Fitting a nanobody to Vibrio 5-hydroxyisourate hydrolase

A binder for this site on Vibrio 5-hydroxyisourate hydrolase faced a mixed chemical problem. Leucines and a proline offered nonpolar surface, while histidines, an arginine and exposed backbone offered polar groups that would need new partners once water was displaced. All structures and outcomes described here came from computer prediction, and none was measured in an assay.

The target sequence was: MPTISCHVLDTAQGLPAPNIDVSLFVLGQQQPIATGITDIDGRVVLDTSNQSIESNTLQLRFYTADYCLAQYKSAFYPFVDVHFTVDPEQRYHIPLLLSPYAYSTYRGS

The starting nanobody was: QVQLVESGGGLVQPGGSLRLSCAASGFDFSRSDMYWVRQAPGKGPEWLSHMEQGSGVIKYTDSVKGRFTISRDNAKNTLYLQMNSLKPDDTAVYYCVALVFGDDPEFYWGQGTQVTVSS

A model of the two together, with the target as the first chain:
């Protein structure tokens, strides 16, 4: 049961990005196995402790539309999906660096 | 302890030029994205220009494009902003900002330097 944390930063404004809904899925499943909302510092932890995970591939979905409309006047990225592989009992930190027409992500620690 | 110290601000007449400097320490400057941001009295911050690590991508907001030039000297850990054709509307506190990558990314701000454009 991996531990997943996220940190969303708005690189166009130099600010954390609060109030972004984030869902975690097992690849191919329709229902999220965990959900959360970024806090005032742009951070969220997705708790998988009560889940049995049979796949090594997870997907995060960052629901960025409302944030982008409010801050950029358009939502070129209405959501951002990040796929990554996991091992059980590992910790994964996934930053999202968001701007109007670009994003990047990497594995933090 | 990340430190960013801006200098080179001052009073200048319209049409004049200034060069701002930002001395950086406490992080890997060459592997960080660097920004210039200004804040005029009574206004929110305006992100003017940035320079990405690695790729060398440089972007400017429309209000300064063609007049301001961002550059960096990685050997001296210094970021620059050359400001030409200055206008009264350019009056603001100018901040150097770093996006420092690593285990967790974070923005760090300098203290700012005042630029005043007035006849």
């Amino acid at each position: 049961m991996p531990t997943i944390s996220c940190h969303v930063l708005d690189t166009a404004q130099g600010l954390p990005a609060p109030n972004i809904d984030v869902s975690l899925f097992v690849l191919g499943q329709q229902q999220p196995i965990a959900t959360g909302i970024t806090d005032i510092d742009g951070r969220v932890v997705l708790d998988t402790s009560n889940q049995s995970i049979e796949s090594n591939t997870l997907q995060l979905r960052f629901y960025t539309a409302d944030y982008c409309l409010a801050q950029y006047k358009s939502a070129f990225y209405p959501f951002v999906d990040v796929h990554f592989t996991v091992d059980p009992e590992q910790r994964y930190h996934i930053p999202l660096l968001l701007s109007p027409y670009a994003y990047s992500t990497y594995r933090g620690s | 302890q990340v430190q960013l110290v801006e200098s080179g601000g001052g009073l200048v007449q319209p049409g004049g030029s200034l060069r701002l400097s930002c001395a950086a320490s406490g992080f890997d400057f060459s592997r960080s994205d660097m920004y210039w941001v200004r804040q005029a009295p009574g206004k929110g911050p305006e992100w003017l220009s940035h320079m990405e690590q690695g790729s060398g991508v440089i972007k400017y907001t429309d209000s300064v494009k063609g007049r301001f030039t961002i550059s960096r000297d990685n050997a001296k850990n210094t970021l620059y902003l050359q400001m030409n054709s200055l206008k009264p509307d350019d009056t603001a506190v100018y901040y150097c900002v770093a996006l420092v990558f690593g285990d967790d990314p974070e923005f760090y701000w300098g203290q700012g330097t005042q630029v005043t454009v007035s006849s």

Residues are numbered sequentially along each chain, not by an antibody scheme. In the starting model, the binder's CDR3 loop made most of the contacts, while its framework residue W47 hydrogen-bonded to the backbone of target Q13. Each step altered the best design so far, called the reference, and was compared with it.

The first step was F107->W in CDR3, and our calculations indicated that it disfavored complex formation. The phenylalanine had rested against target L9 and G14, whereas the tryptophan kept only G14. The larger ring probably could not settle against the leucine in the same way.

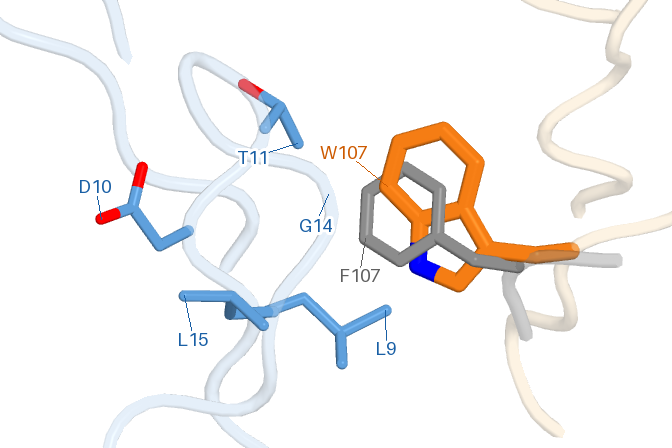
The binder's F107->W is shown near target L9, T11, G14 and L15, with the old side chain gray, the new one orange and target residues blue. Each close-up shows one of several predicted models, with close polar atoms joined by dashes; the text goes by what most predictions agree on, which may be fewer bonds.

The predicted effect of P105->L, also in CDR3, was strongly detrimental. The proline had nestled against target L9, P95 and L97, and with leucine the model found no reliable placement for the binder. Both residues are nonpolar, so the loss suggested a need for proline's compact shape or its restraint of the backbone.

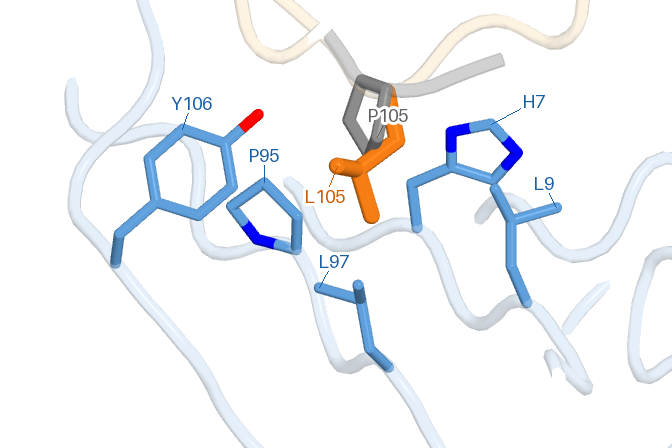
P105->L is shown with target H7, L9, P95, L97 and Y106.

Next came Y35->W/F107->Y, which sharply lowered predicted binding. In CDR1, the binder's residue 35 only grazed target T11 before and after, and tyrosine at 107 kept the contacts with target L9 and G14. These contacts did not explain the loss, and neither substitution could be blamed alone.

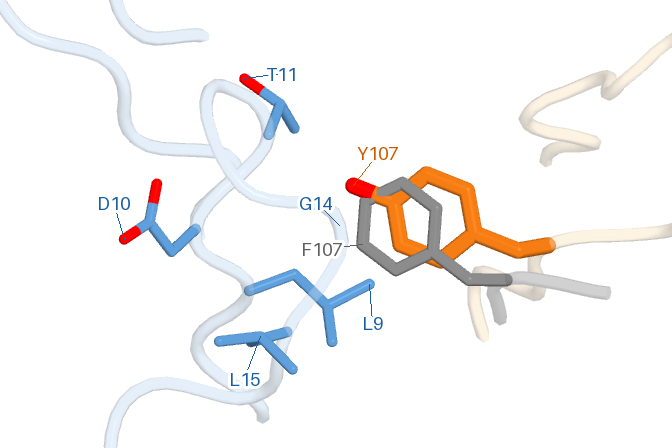
F107->Y is shown with target L9, T11, G14 and L15.

The thing to know about D104->G was that it greatly weakened the modelled interaction. This CDR3 aspartate had lain against target H7, hydrogen-bonded to H7 and H93, and formed a salt bridge with R43. The variant could not be placed with confidence, plausibly because glycine offered these polar groups no side chain and also loosened the loop.

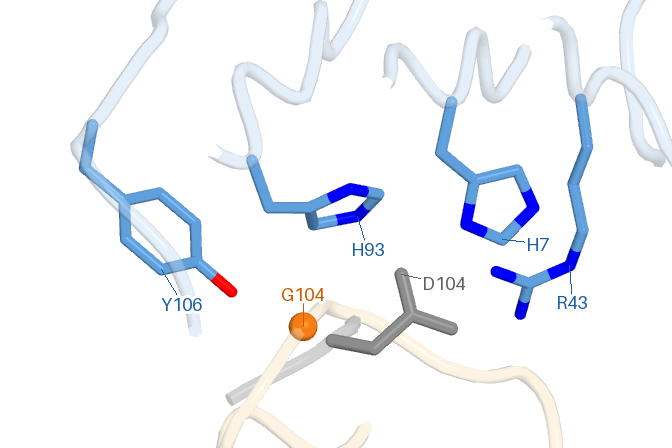
D104->G is shown with target H7, R43, H93 and Y106.

When the binder took on D104->Q, its predicted engagement was severely impaired, and no dependable complex emerged. Glutamine can form hydrogen bonds, but it is longer than aspartate and uncharged. Polarity alone was apparently not enough for the target's histidines and arginine.

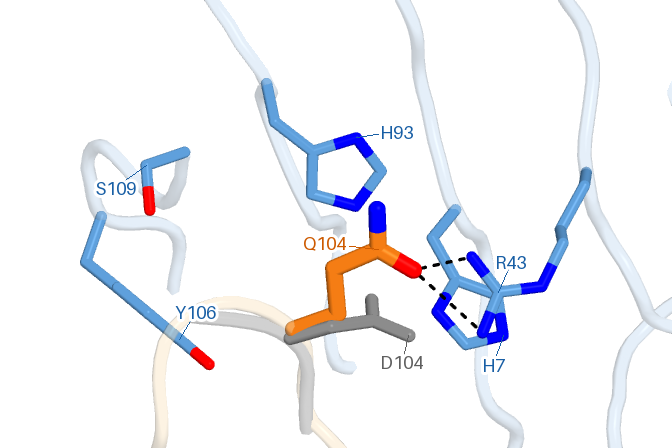
D104->Q is shown with target H7, R43, H93, Y106 and S109.

Where F101->K was made in CDR3, predicted affinity climbed, and this variant became the reference. Lysine lay against target L97 and Y106, just as phenylalanine had. Its methylene groups may have supplied the nonpolar contact while its charged tip stayed in water, although the unchanged partners left the gain unexplained. In this new reference, binder F107 also reached target L15, and binder Y35 hydrogen-bonded to the backbone of target T11.

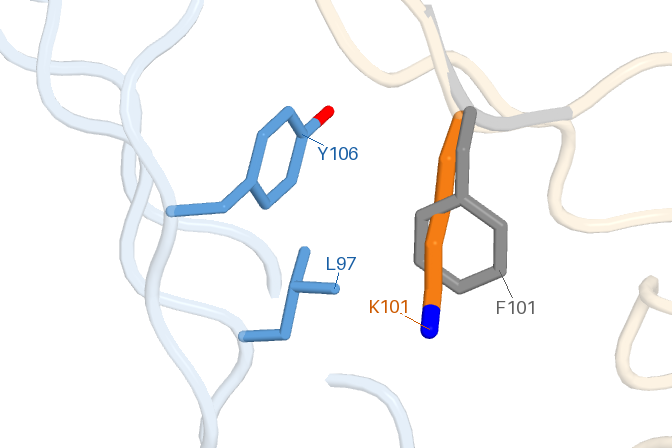
F101->K is shown with target L97 and Y106.

Our calculations indicated that D104->G/F107->G strongly disfavored complex formation. The pair removed both the carboxylate facing target H7, R43 and H93 and the ring covering L9, G14 and L15, leaving no credible binding geometry. Because D104->G had been very damaging alone, this step said little about position 107.

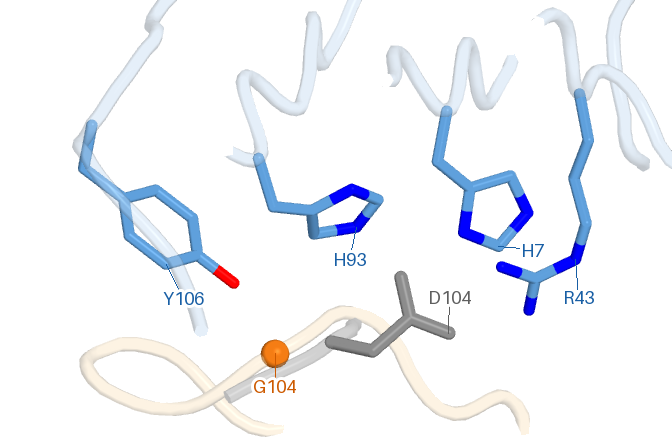
D104->G, in the variant laid onto the earlier design's pose, is shown with target H7, R43, H93 and Y106.

The effect of Y35->Q/D104->E on computed binding was highly unfavorable, and the binder's position became uncertain. The tyrosine's contact with target T11 and the aspartate's polar network had been altered together. Glutamate retained the negative charge and may have carried it too far out, but the change at 35 could equally have been responsible.

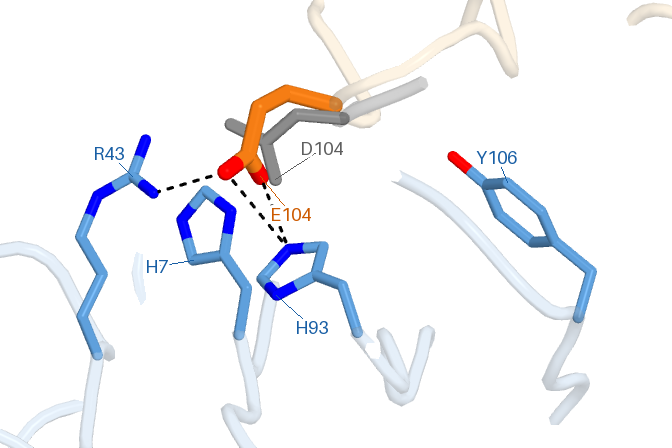
D104->E is shown with target H7, R43, H93 and Y106.

The following step, D104->T, steeply lowered predicted binding. Threonine still lay against target H7 and hydrogen-bonded to H7 and H93, but the salt bridge with R43 was gone, and binder F107 lost touch with target L15. A large loss despite the surviving hydrogen bonds suggested that aspartate's charge mattered, perhaps also for seating the rest of the loop.

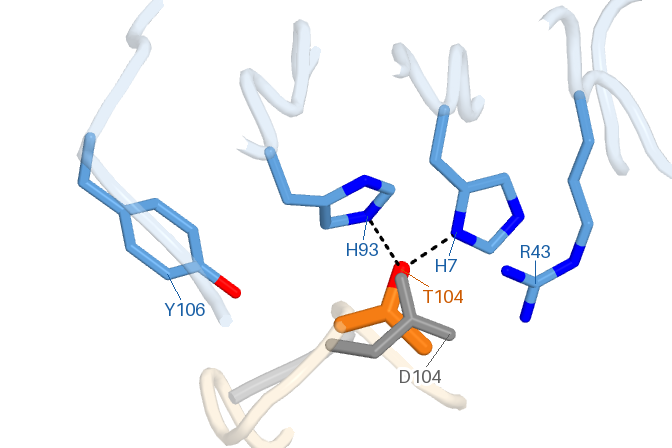
D104->T is shown with target H7, R43, H93 and Y106.

The substitution D104->L greatly weakened the predicted interaction, with no convincing placement of the binder. Leucine branches much as aspartate does, but it can pair with neither the histidines nor the arginine. A similar outline without the carboxylate's chemistry seemed insufficient.

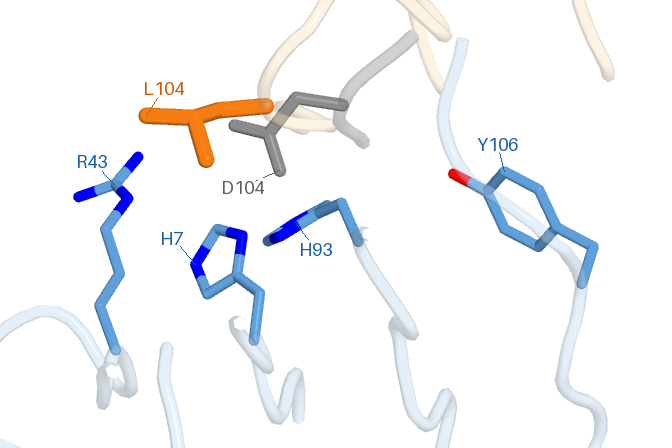
D104->L is shown with target H7, R43, H93 and Y106.

When the binder took on K101->R/D104->P, its modelled engagement was badly impaired, and the complex was no longer well defined. Arginine kept the positive charge of the lysine that had rested on target L97 and Y106, while proline removed the carboxylate and constrained the backbone. The earlier results made position 104 the likelier cause, so arginine at 101 could not be judged separately.

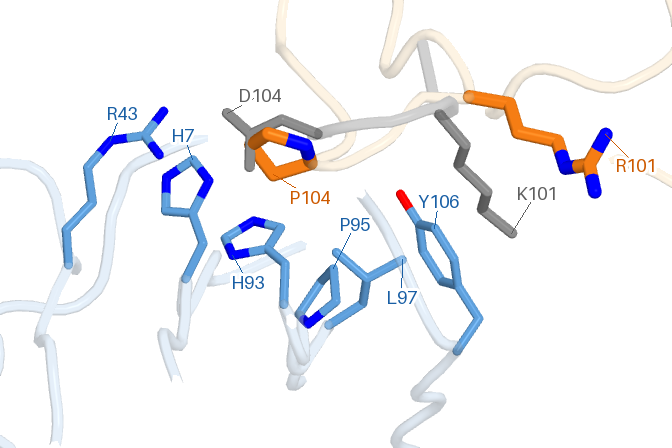
K101->R/D104->P, in the variant laid onto the earlier design's pose, is shown with target H7, R43, H93, P95, L97 and Y106.

Where L99->Y was made in CDR3, predicted affinity fell sharply. The leucine had only brushed target L9, T11 and L97, yet the tyrosine variant could not be reliably positioned. Light contact need not mean spare room, and the larger ring may have crowded the interface or distorted the loop.

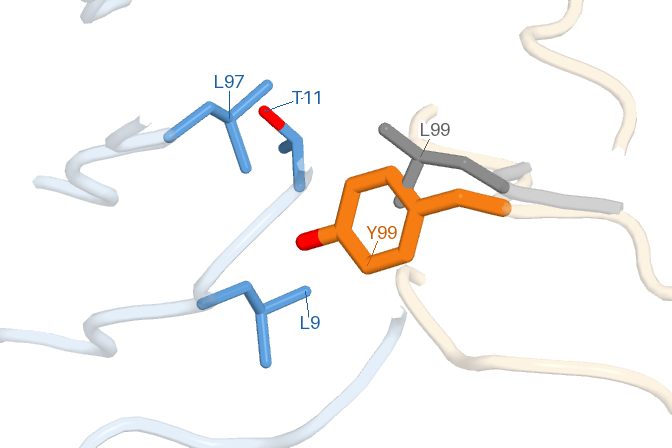
L99->Y, in the variant laid onto the earlier design's pose, is shown with target L9, T11 and L97.

Our calculations indicated that Q53->P in CDR2 favored complex formation, and it was carried forward with K101 in the new reference. Neither glutamine nor proline made persistent contact with the target. Proline may have steadied CDR2, but the contacts offered no direct explanation.

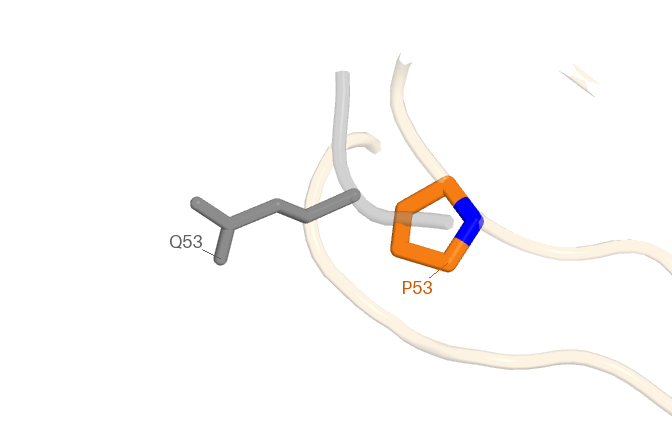
Q53->P is shown, with no target residue close enough to be drawn.

The predicted effect of D103->R/F107->G was severely detrimental, and no trustworthy complex was obtained. In CDR3, D103 had lain against target S109 and hydrogen-bonded to it through both backbone and side chain, while F107 had covered target L9, G14 and L15. Either the longer, oppositely charged side chain or the missing ring could have caused the loss.

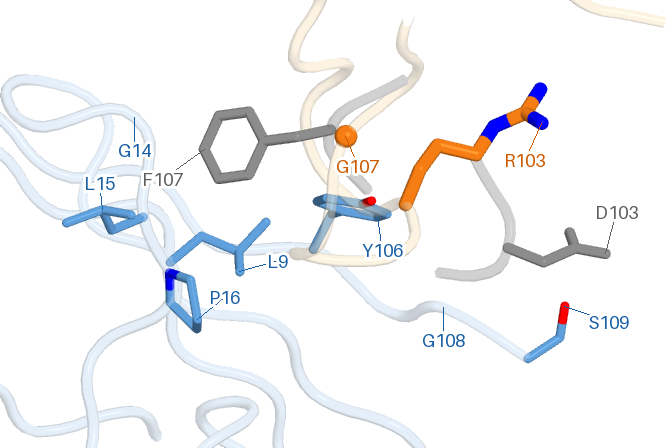
D103->R/F107->G, in the variant laid onto the earlier design's pose, is shown with target L9, G14, L15, Y106, G108 and S109.

The substitution Y35->G lowered computed binding by a wide margin. The tyrosine had hydrogen-bonded to the backbone of target T11 and rested against G14, whereas glycine made no lasting contact. Tested alone here, this CDR1 position appeared to need a side chain that could reach the target, and tyrosine may also have supported the neighboring CDR3.

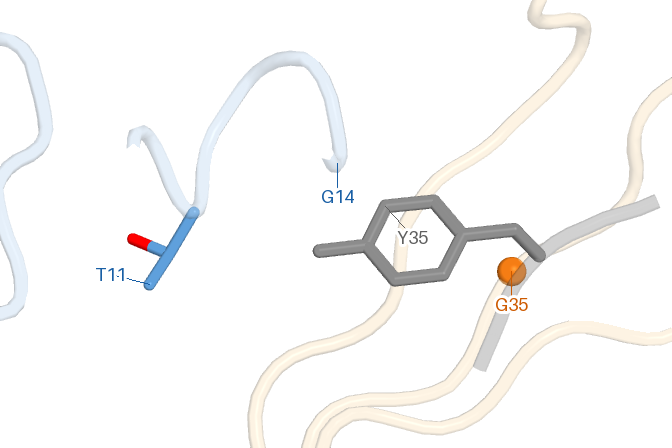
Y35->G is shown with target T11 and G14.

The pair D28->T/V57->A strengthened the predicted interaction, and both substitutions entered the reference. These positions, in CDR1 and CDR2 respectively, had no consistent contact with the target before or after. The benefit was presumably indirect and could not be assigned to either one.

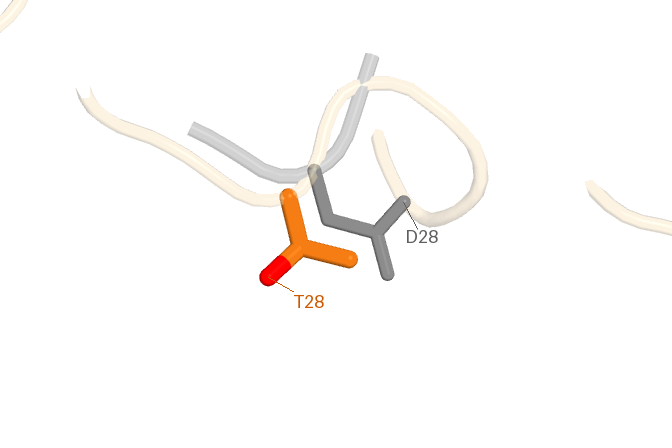
D28->T is shown, with no target residue close enough to be drawn.

The best design overall carried D28->T/Q53->P/V57->A/F101->K and was predicted to bind far better than the start, with a confidently modelled interface. Its sequence was: QVQLVESGGGLVQPGGSLRLSCAASGFTFSRSDMYWVRQAPGKGPEWLSHMEPGSGAIKYTDSVKGRFTISRDNAKNTLYLQMNSLKPDDTAVYYCVALVKGDDPEFYWGQGTQVTVSS

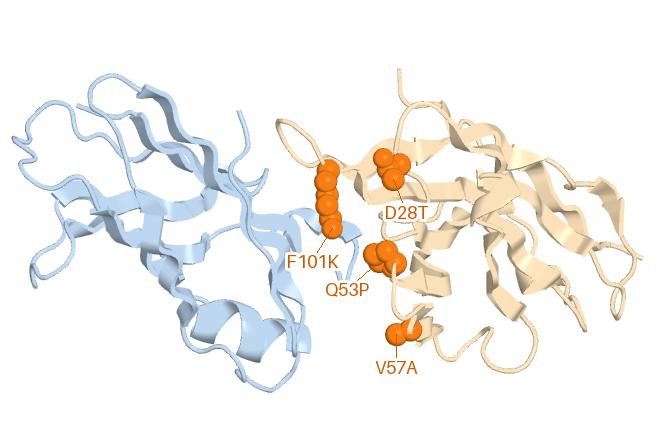
The whole final complex is shown with the target pale blue, the binder pale orange and the side chains that differ from the start as orange spheres.

Taken together, the predictions favored a binder that matched each part of the site through CDR3. Aspartate at 104 suited target H7, H93 and R43, and in the best design binder E106 also formed a salt bridge with R43. Compact proline at 105 fitted against target L9, P95 and L97, and phenylalanine at 107 covered L9, G14 and L15. Lysine was preferred to phenylalanine at 101, beside target L97 and Y106. Binder G102 and D103 hydrogen-bonded to target Y106 and S109 respectively, while binder Y35, H50 and W47 bonded to the target backbone at T11 and Q13, although of these only Y35 was tested alone.

The predictions argued against removing the charge at 104, placing larger side chains at 99, 105 or 107, and stripping the side chain from 35. They favored leaving that core intact and seeking gains at position 101 and at CDR1 and CDR2 positions outside the contact surface.